# Reading an antibody interface with a DUF493 protein

The target is a DUF493 domain-containing protein from Cyclobacteriaceae.

Target sequence: MMKKEFNKAAFKEKLDEQTSFPALYMFKFIVPSGKEDEVRGLLPKHEVVFKESAKGTYVSATIKAMMRDSQSIIEVYERASKIEGIISL

Starting antibody Fv, with its heavy chain (HC) and light chain (LC) each numbered sequentially: VH: QVQLQQSGPRLVRPSQTLSLTCAISGDSNPTYVYLKSWIRQSPSRGLEWLGRTVGALLRNDDYAVSVKSRITVNPDTSRNQFTLQLNSVTPEDTALYYCARSGLSIETLETTAMYWGQGTLVTVSS VL: QSALTQPASVSGSPGQSITISCTGTSSVIGGNNPVSWYQQHPDKAPKVLLYEDDKRASGVSSRFSGSKSGNTASLTISGLQAEDQADYHCSSDINGRFIVFGGGTKLTVL

Predicted complex (target, then binder):
């Protein structure tokens, strides 16, 4: 899988415009089944709420975390982007 | 009810970049994540999925190994479109190209039916 | 060679039922890799018939049904009609990431 960088500057600008930090941020991901431990590794000190599809193909993951600044959120998404098959909601 | 309409040039010279656009009209449902794909078809290889894009916020694209080094699928959410760019084309890239869209329910995580554009025959020759 | 194997051709008479198979390894088609089926008439784009192994797309006749057992998916067409003469393709969504197509099956209605 080719790694991709998203437009960090534009995303950071939107976060800074819309959010007063520190703030509670909700990460939501959909991953192929079997990637749960990789998702746990994104924010190891936080609990992840998982929900499976009926056929077990996909798992959604929700992580609520107090984030220091927009850069810390971007860094989570950058690490998440390395998880093969991930969809960031 | 969703409709996908393709546009782009029919003739591309070797070593150039093939660029195609897919415009989507009809329903959009915020309870779905939409998967936007390009597929091509030739007599020798049949149907060949090339890749997909999922969204604009974080681009988690997947590409077929055979084209991974040369392909980009780009969303254009402001125009409800997405594009294919295939670099460094050769005559072996001559094919009928299709765009397609399927969905993934955020609630159930089940996929939906895939709906296809009309197709664009692209010839790569000098 | 395609990672999904379909018979190259099948034939049947009007009113009969036929089944088209789609077979691969467990990593390609087994388990939780949903299968779709598409009908393609000459010079037309593929049209979805079935998705998620056995669900009919909107507007598709109940004469079309699908199943998957082990590493084989099947499309069954009952009550064959002349307009069913077309190419049929299966696909599998591998690990929610990649899609592979079968080689296609030409159905002839005699």
């Amino acid at each position: 899988m080719m790694k991709k960088e998203f437009n960090k500057a534009a995303f950071k600008e939107k976060l800074d415009e819309q959010t007063s930090f520190p703030a509670l941020y909700m990460f939501k991901f959909i991953v192929p089944s079997g990637k749960e431990d990789e998702v746990r590794g994104l924010l190891p000190k936080h609990e992840v709420v998982f929900k499976e599809s009926a056929k077990g193909t996909y798992v959604s993951a929700t992580i609520k975390a107090m984030m220091r600044d927009s850069q810390s959120i971007i860094e989570v998404y950058e690490r998440a982007s390395k998880i093969e098959g991930i969809i960031s909601l | 009810q969703v409709q996908l309409q393709q546009s782009g040039p029919r003739l591309v010279r070797p070593s150039q970049t093939l660029s195609l656009t897919c415009a989507i009209s009809g329903d959009s449902n915020p309870t779905y994540v939409y998967l936007k794909s390009w597929i091509r078809q030739s007599p020798s290889r049949g149907l060949e999925w090339l890749g997909r894009t999922v969204g604009a916020l974080l681009r988690n694209d997947d590409y077929a190994v055979s084209v991974k080094s040369r392909i980009t699928v780009n969303p254009d959410t402001s125009r409800n479109q997405f594009t294919l760019q295939l670099n460094s084309v050769t005559p072996e890239d001559t094919a009928l190209y299709y765009c397609a869209r399927s969905g993934l329910s955020i609630e159930t995580l089940e996929t939906t039916a895939m709906y296809w554009g009309q197709g664009t025959l692209v010839t790569v020759s000098s | 060679q395609s990672a999904l194997t379909q018979p190259a051709s099948v034939s049947g008479s009007p009113g009969q039922s036929i089944t088209i198979s789609c077979t691969g390894t467990s990593s390609v088609i087994g388990g939780n890799n949903p299968v779709s089926w598409y009908q393609q008439h000459p010079d037309k784009a593929p049209k979805v018939l079935l998705y998620e192994d056995d669900k009919r797309a909107s507007g598709v006749s109940s004469r079309f049904s699908g199943s998957k057992s082990g590493n084989t998916a099947s499309l069954t067409i009952s009550g064959l009609q002349a307009e069913d003469q077309a190419d049929y393709h299966c696909s599998s969504d591998i690990n929610g990431r990649f899609i592979v197509f079968g080689g296609g099956t030409k159905l002839t209605v005699l």

Every structure here, and every gain, loss or lack of change in binding, is computed rather than measured.

## The CDR3 loops and HC CDR2

Q: What happens when HC L104->T puts a small polar residue into CDR3?

A: Predicted affinity falls sharply. The leucine rests against target I30 and Y58, whereas the threonine candidate cannot be placed reliably on the target. Threonine is shorter and carries a hydroxyl, so it probably covers this hydrophobic surface poorly. The starting sequence remains the working design.

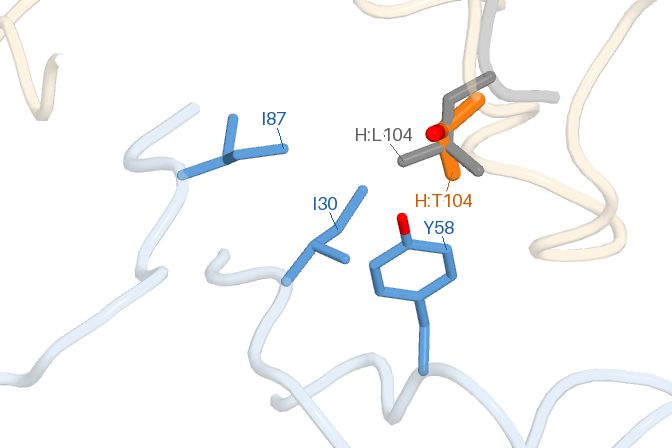
HC L104->T, with the old side chain in gray, the new one in orange, and target I30, Y58 and I87 in blue. In every panel, a dashed line is a polar contact in that particular model; the discussion ignores those that don't recur across predictions.

Q: How does histidine compare with arginine in CDR3, through LC R97->H?

A: This candidate is expected to be a much weaker binder and is set aside. Arginine lies along target P32, E84 and G85 and forms a salt bridge with E84. With histidine, no dependable bound structure emerges. Being shorter and mostly uncharged at neutral pH, it likely supplies neither the reach nor the charge.

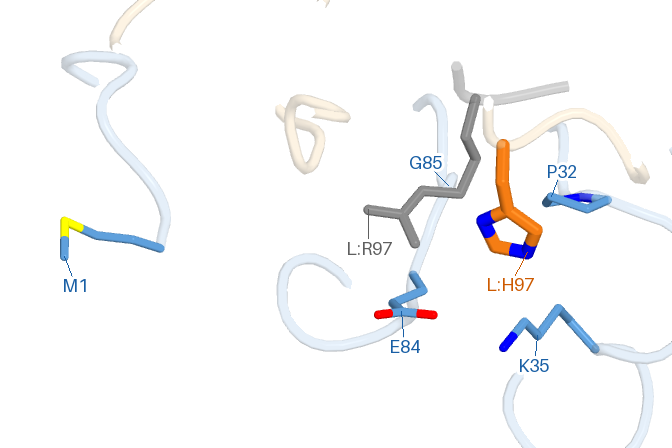
LC R97->H beside target P32, K35, E84 and G85.

Q: What comes of pairing HC L57->T in CDR2 with LC N95->L in CDR3?

A: The pair is predicted to weaken binding and is dropped. Beforehand, HC L57 sits against target F11, in a helix, while LC N95 only grazes target P32. The candidate's placement is uncertain. Losing leucine beside an aromatic ring is a plausible cause, but the effects of the two edits cannot be separated.

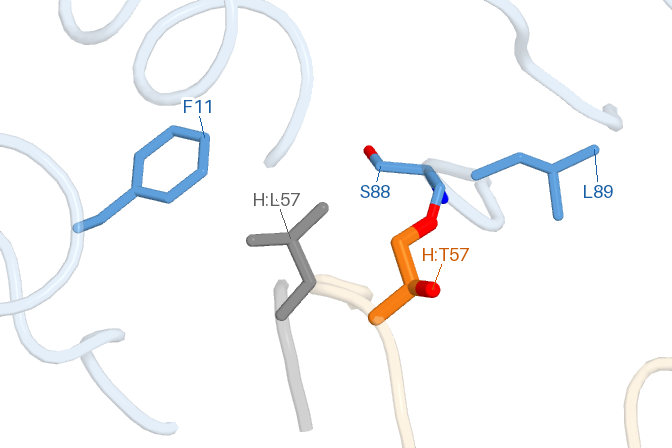
HC L57->T with target F11, S88 and L89.

## LC CDR1 and the target loop around K55

Q: Does swapping an amide for a hydrocarbon, LC N32->L, make a difference?

A: Predicted affinity holds about level, and the working design stays as it is. Asparagine's hydrogen bond to the backbone of target K55 disappears, but leucine preserves both the packing against target G56 and the main-chain hydrogen bond to target T57. The lost bond seems to contribute little on balance, perhaps because water can satisfy the same groups.

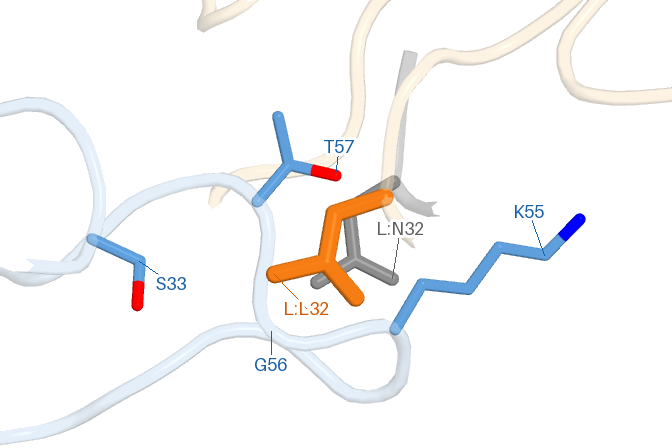
LC N32->L near target S33, K55, G56 and T57.

Q: And what does leucine do farther along the loop, as LC P34->L?

A: It is predicted to strengthen binding, and it enters the working design. Proline hardly reaches target T57, while leucine settles against both T57 and K55. These target residues are polar, yet threonine's methyl group and lysine's long carbon stem offer nonpolar surface, and covering it may account for the gain.

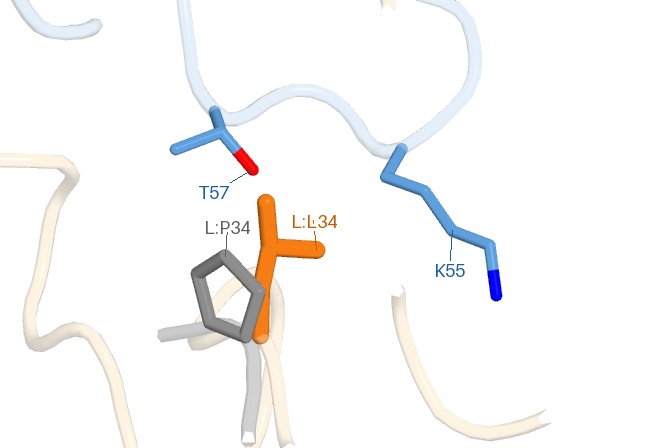
LC P34->L next to target K55 and T57.

## The target's strands and helices

Q: How does an aromatic ring fare in CDR3, with HC L109->F?

A: Predicted affinity falls steeply, so leucine stays. It nestles among target I30, E52, S53, Y58, V59 and S60, mostly strand residues. Phenylalanine keeps I30, S53 and S60 and picks up K51 on the target, but loses E52, Y58 and V59. A new contact between HC E110 and target A54 does not compensate. The site appears to suit a branched side chain better than a broad, flat ring.

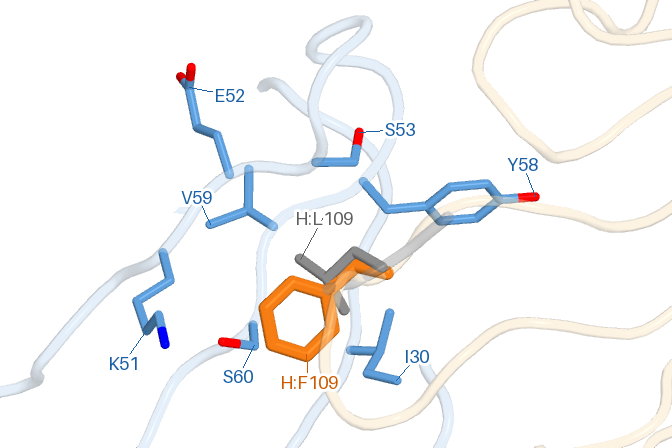
HC L109->F among target I30, K51, E52, S53, Y58, V59 and S60.

Q: Suppose two residues grow together, HC L57->F in CDR2 and LC G96->V in CDR3?

A: Binding is predicted to stay much the same, and neither edit is kept. Phenylalanine retains target F11 and trades target Y77 for F6. Valine leans on target Y58, where glycine made a backbone hydrogen bond. Elsewhere, LC D53 loses its salt bridge to target K55, HC L58 parts from target S81, and LC R97 from target P32. The added bulk seems to rearrange the interface without net benefit.

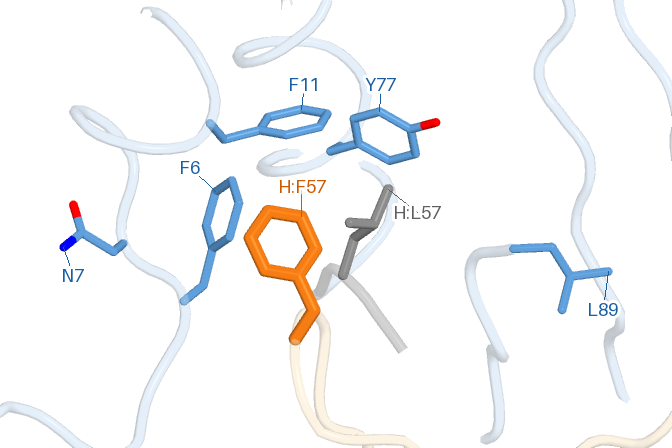
HC L57->F alongside target F6, F11, Y77 and L89.

Q: What follows when HC R59->T removes a positive charge from CDR2?

A: Little changes in predicted affinity, and arginine is retained. In the working design it merely brushes target K3 and S81, while threonine meets target I87. Removing a positive charge near a lysine and adding packing both sound helpful, so the contacts leave this neutral result unexplained.

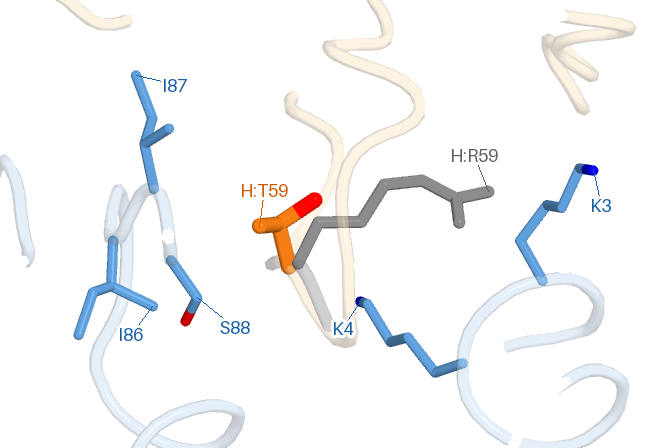
HC R59->T with target K3, K4, I86, I87 and S88.

## Around target Y58, K51 and K55

Q: What about removing a negative charge from CDR3, with LC D93->L?

A: The candidate is expected to be a stronger binder and becomes the working design. Aspartate and leucine both just skim target Y58, so direct contacts do not explain the gain. Leucine might cost less to withdraw from water, or might steady the loop, but both ideas are conjecture.

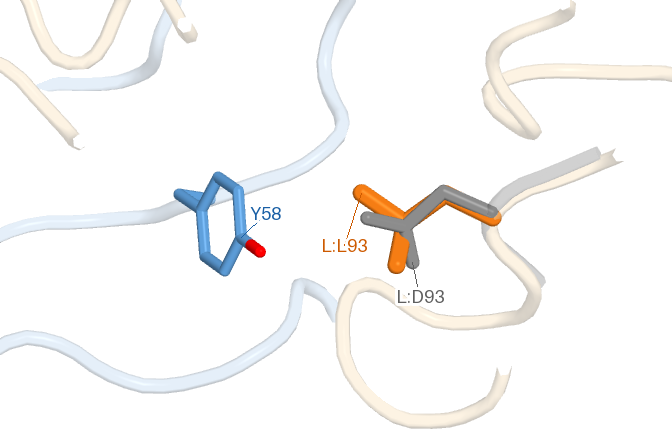
LC D93->L beside target Y58.

Q: Does charge matter in the other CDR3, at HC E107->Q?

A: Predicted affinity is essentially unchanged, and glutamate stays. Either residue hydrogen-bonds to target K51 through its own backbone, which is probably why the side chain's charge matters little. HC L58 also slips off target Y77, at no evident cost.

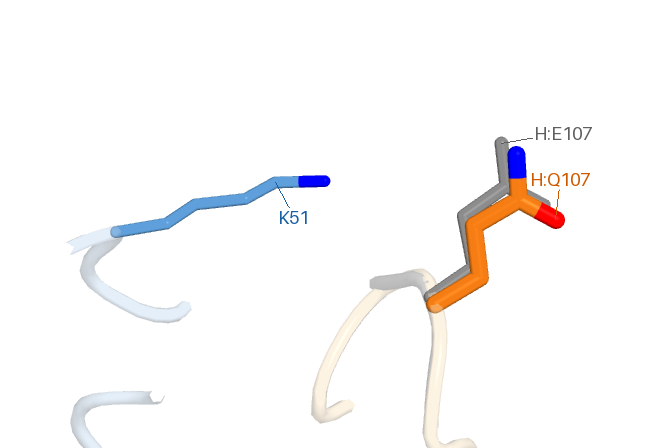
HC E107->Q next to target K51.

Q: What results from editing both CDR2 loops, with HC G55->V and LC E52->N?

A: Predicted affinity rises, and both edits join the working design. Neither glycine nor valine at HC position 55 has a lasting contact with the target. At LC position 52, a backbone hydrogen bond to target K55 gives way to a faint touch, and HC L58 loses its contact with target S81. None of this accounts for the improvement, and neither edit can be credited alone.

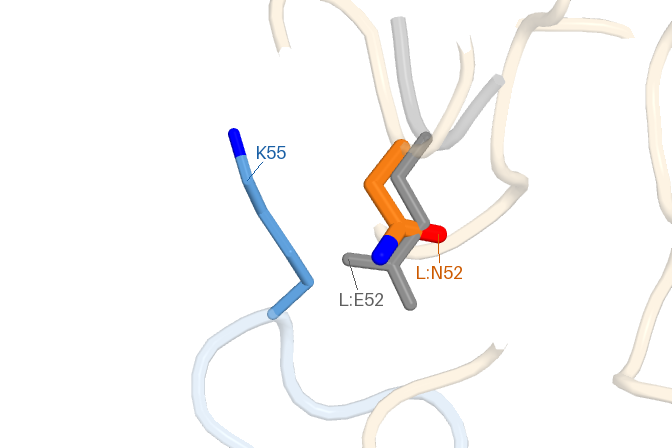
LC E52->N near target K55.

## The CDR1 loops and HC CDR2

Q: How does the design respond to HC V33->Y with LC L34->N, one in each CDR1?

A: Together they are predicted to weaken binding greatly, and both are discarded. Valine sits against target I87, but tyrosine moves to target L89, which HC I106 no longer contacts, while HC N60 takes up packing against I87. Asparagine replaces leucine's packing on target K55 and T57 with a hydrogen bond to T57. Crowding by the ring and removal of a previously helpful leucine could each contribute.

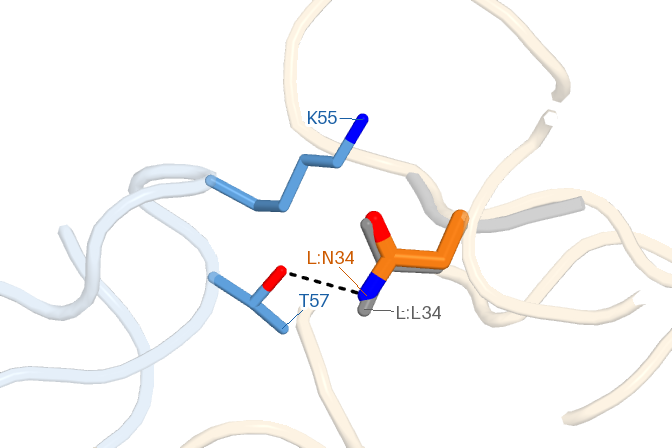
LC L34->N with target K55 and T57.

Q: What does a ring do in CDR2, as HC L58->F?

A: The candidate is expected to bind about as well, and leucine is kept. Both side chains contact target F6 and Y77. Phenylalanine adds target M2 and F11 and gives up target S88, which HC L57 picks up. This aromatic patch seems more accommodating than the site around HC L109, although the wider contact brings no predicted gain.

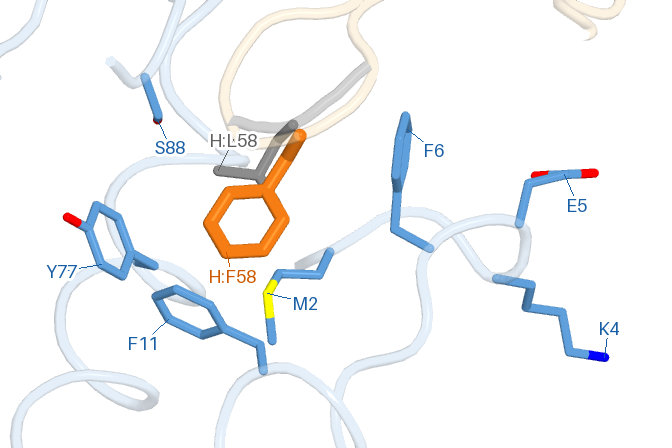
HC L58->F among target M2, F6, F11, Y77 and S88.

## HC CDR3 and CDR2 beside the target's strands and loops

Q: Where does HC E107->Q lead when combined with its CDR3 neighbor, HC T108->V?

A: Predicted affinity stays about where it was, and the pair is not adopted. The backbone hydrogen bond from HC position 107 to target K51 survives again. Threonine lightly touches target K51 and S53, and valine only S53, while HC T111 draws closer to target Y58. Valine resembles threonine in shape, so the result suggests that the hydroxyl is dispensable.

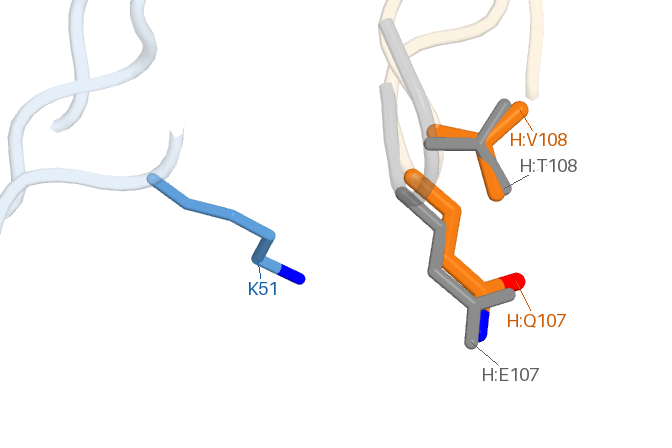
HC E107->Q and HC T108->V beside target K51.

Q: What if a CDR3 side chain is removed altogether, with HC T111->G?

A: A far weaker binder is expected, so threonine remains. It makes only glancing contact with target Y58, yet the glycine candidate has no trustworthy bound arrangement. So slight a contact hardly explains the loss. Glycine's flexibility may instead unsettle the loop that presents HC L104 and L109.

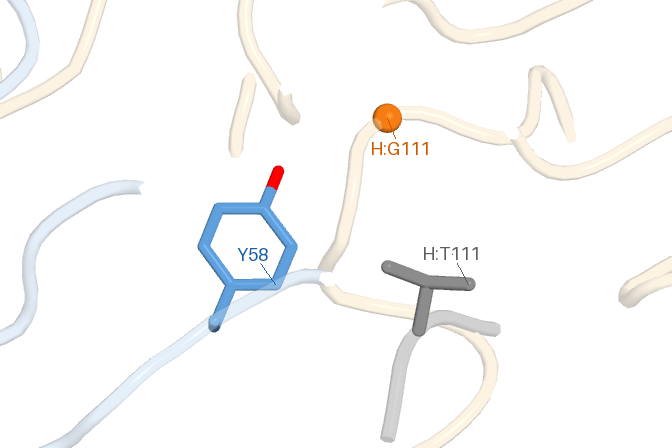
HC T111->G, laid onto the earlier design's pose, with target Y58.

Q: How do two large aromatics fare, HC N60->Y in CDR2 and HC T111->W in CDR3?

A: Predicted affinity falls, and the working design is unchanged. Tyrosine lies against target M2 and I86 but lacks asparagine's hydrogen bond to the I86 backbone. Tryptophan presses on target Y58, and HC V54 loses contact with target I87. The new packing may not repay what is displaced, though either edit could be responsible.

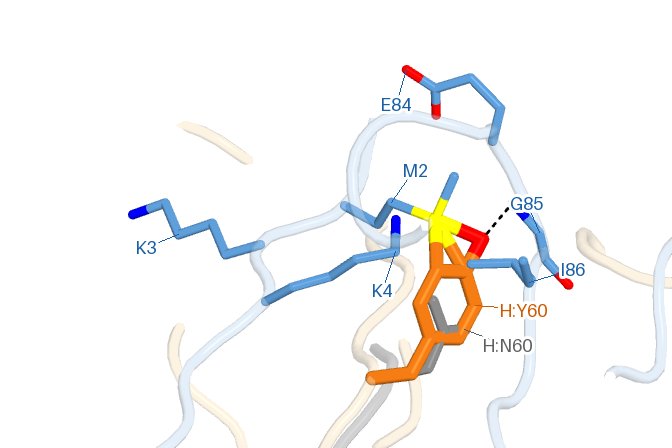
HC N60->Y near target M2, E84, G85 and I86.

## The whole interface

The best design overall carries LC P34->L, LC D93->L, HC G55->V and LC E52->N, and is expected to be a much stronger binder than the start. Its interface is modelled with confidence.

Final sequence: VH: QVQLQQSGPRLVRPSQTLSLTCAISGDSNPTYVYLKSWIRQSPSRGLEWLGRTVVALLRNDDYAVSVKSRITVNPDTSRNQFTLQLNSVTPEDTALYYCARSGLSIETLETTAMYWGQGTLVTVSS VL: QSALTQPASVSGSPGQSITISCTGTSSVIGGNNLVSWYQQHPDKAPKVLLYNDDKRASGVSSRFSGSKSGNTASLTISGLQAEDQADYHCSSLINGRFIVFGGGTKLTVL

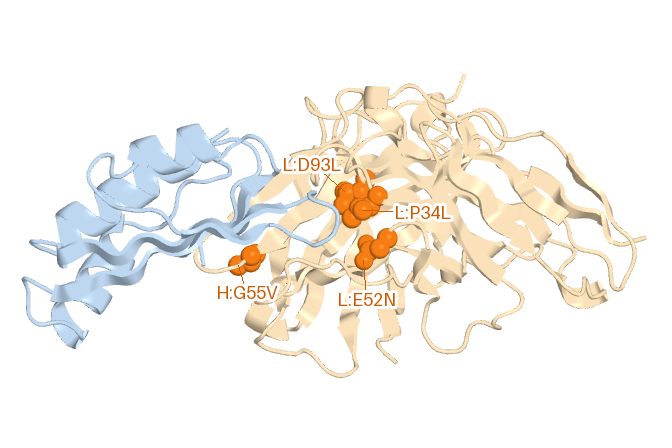
The final complex, with the target in pale blue, the binder in pale orange, and side chains that differ from the start as orange spheres.

The predictions favor well-fitted aliphatic side chains on the target's strands, above all HC L104 and L109 against target I30 and Y58. Another hydrophobic group covers the target's aromatic patch and C-terminal end: HC L57 and L58 meet F6, F11 and Y77, HC V33 and V54 meet I87, and HC I106 meets L89. Within that group, HC position 58 accepts phenylalanine as well as leucine.

On the light chain, they favor a long, positive side chain at position 97, facing target E84, and leucine at position 34, against target K55 and T57. LC L93 and the pairing of HC V55 with LC N52 are also preferred, for reasons the contacts do not reveal. The best design retains the salt bridge from LC D53 to target K55 and the hydrogen bond from HC N60 to the target I86 backbone, though neither residue is edited alone. LC position 32 and HC positions 59, 107 and 108 tolerate the edits tried.

The predictions argue against threonine at HC position 104, phenylalanine at HC 109, glycine at HC 111 and histidine at LC 97. Large aromatics at HC 33, 60 and 111 are suspect too, but only from paired edits. On this target, added bulk alone is no guide to predicted affinity, and a side chain's shape appears to matter as much as its hydrophobicity.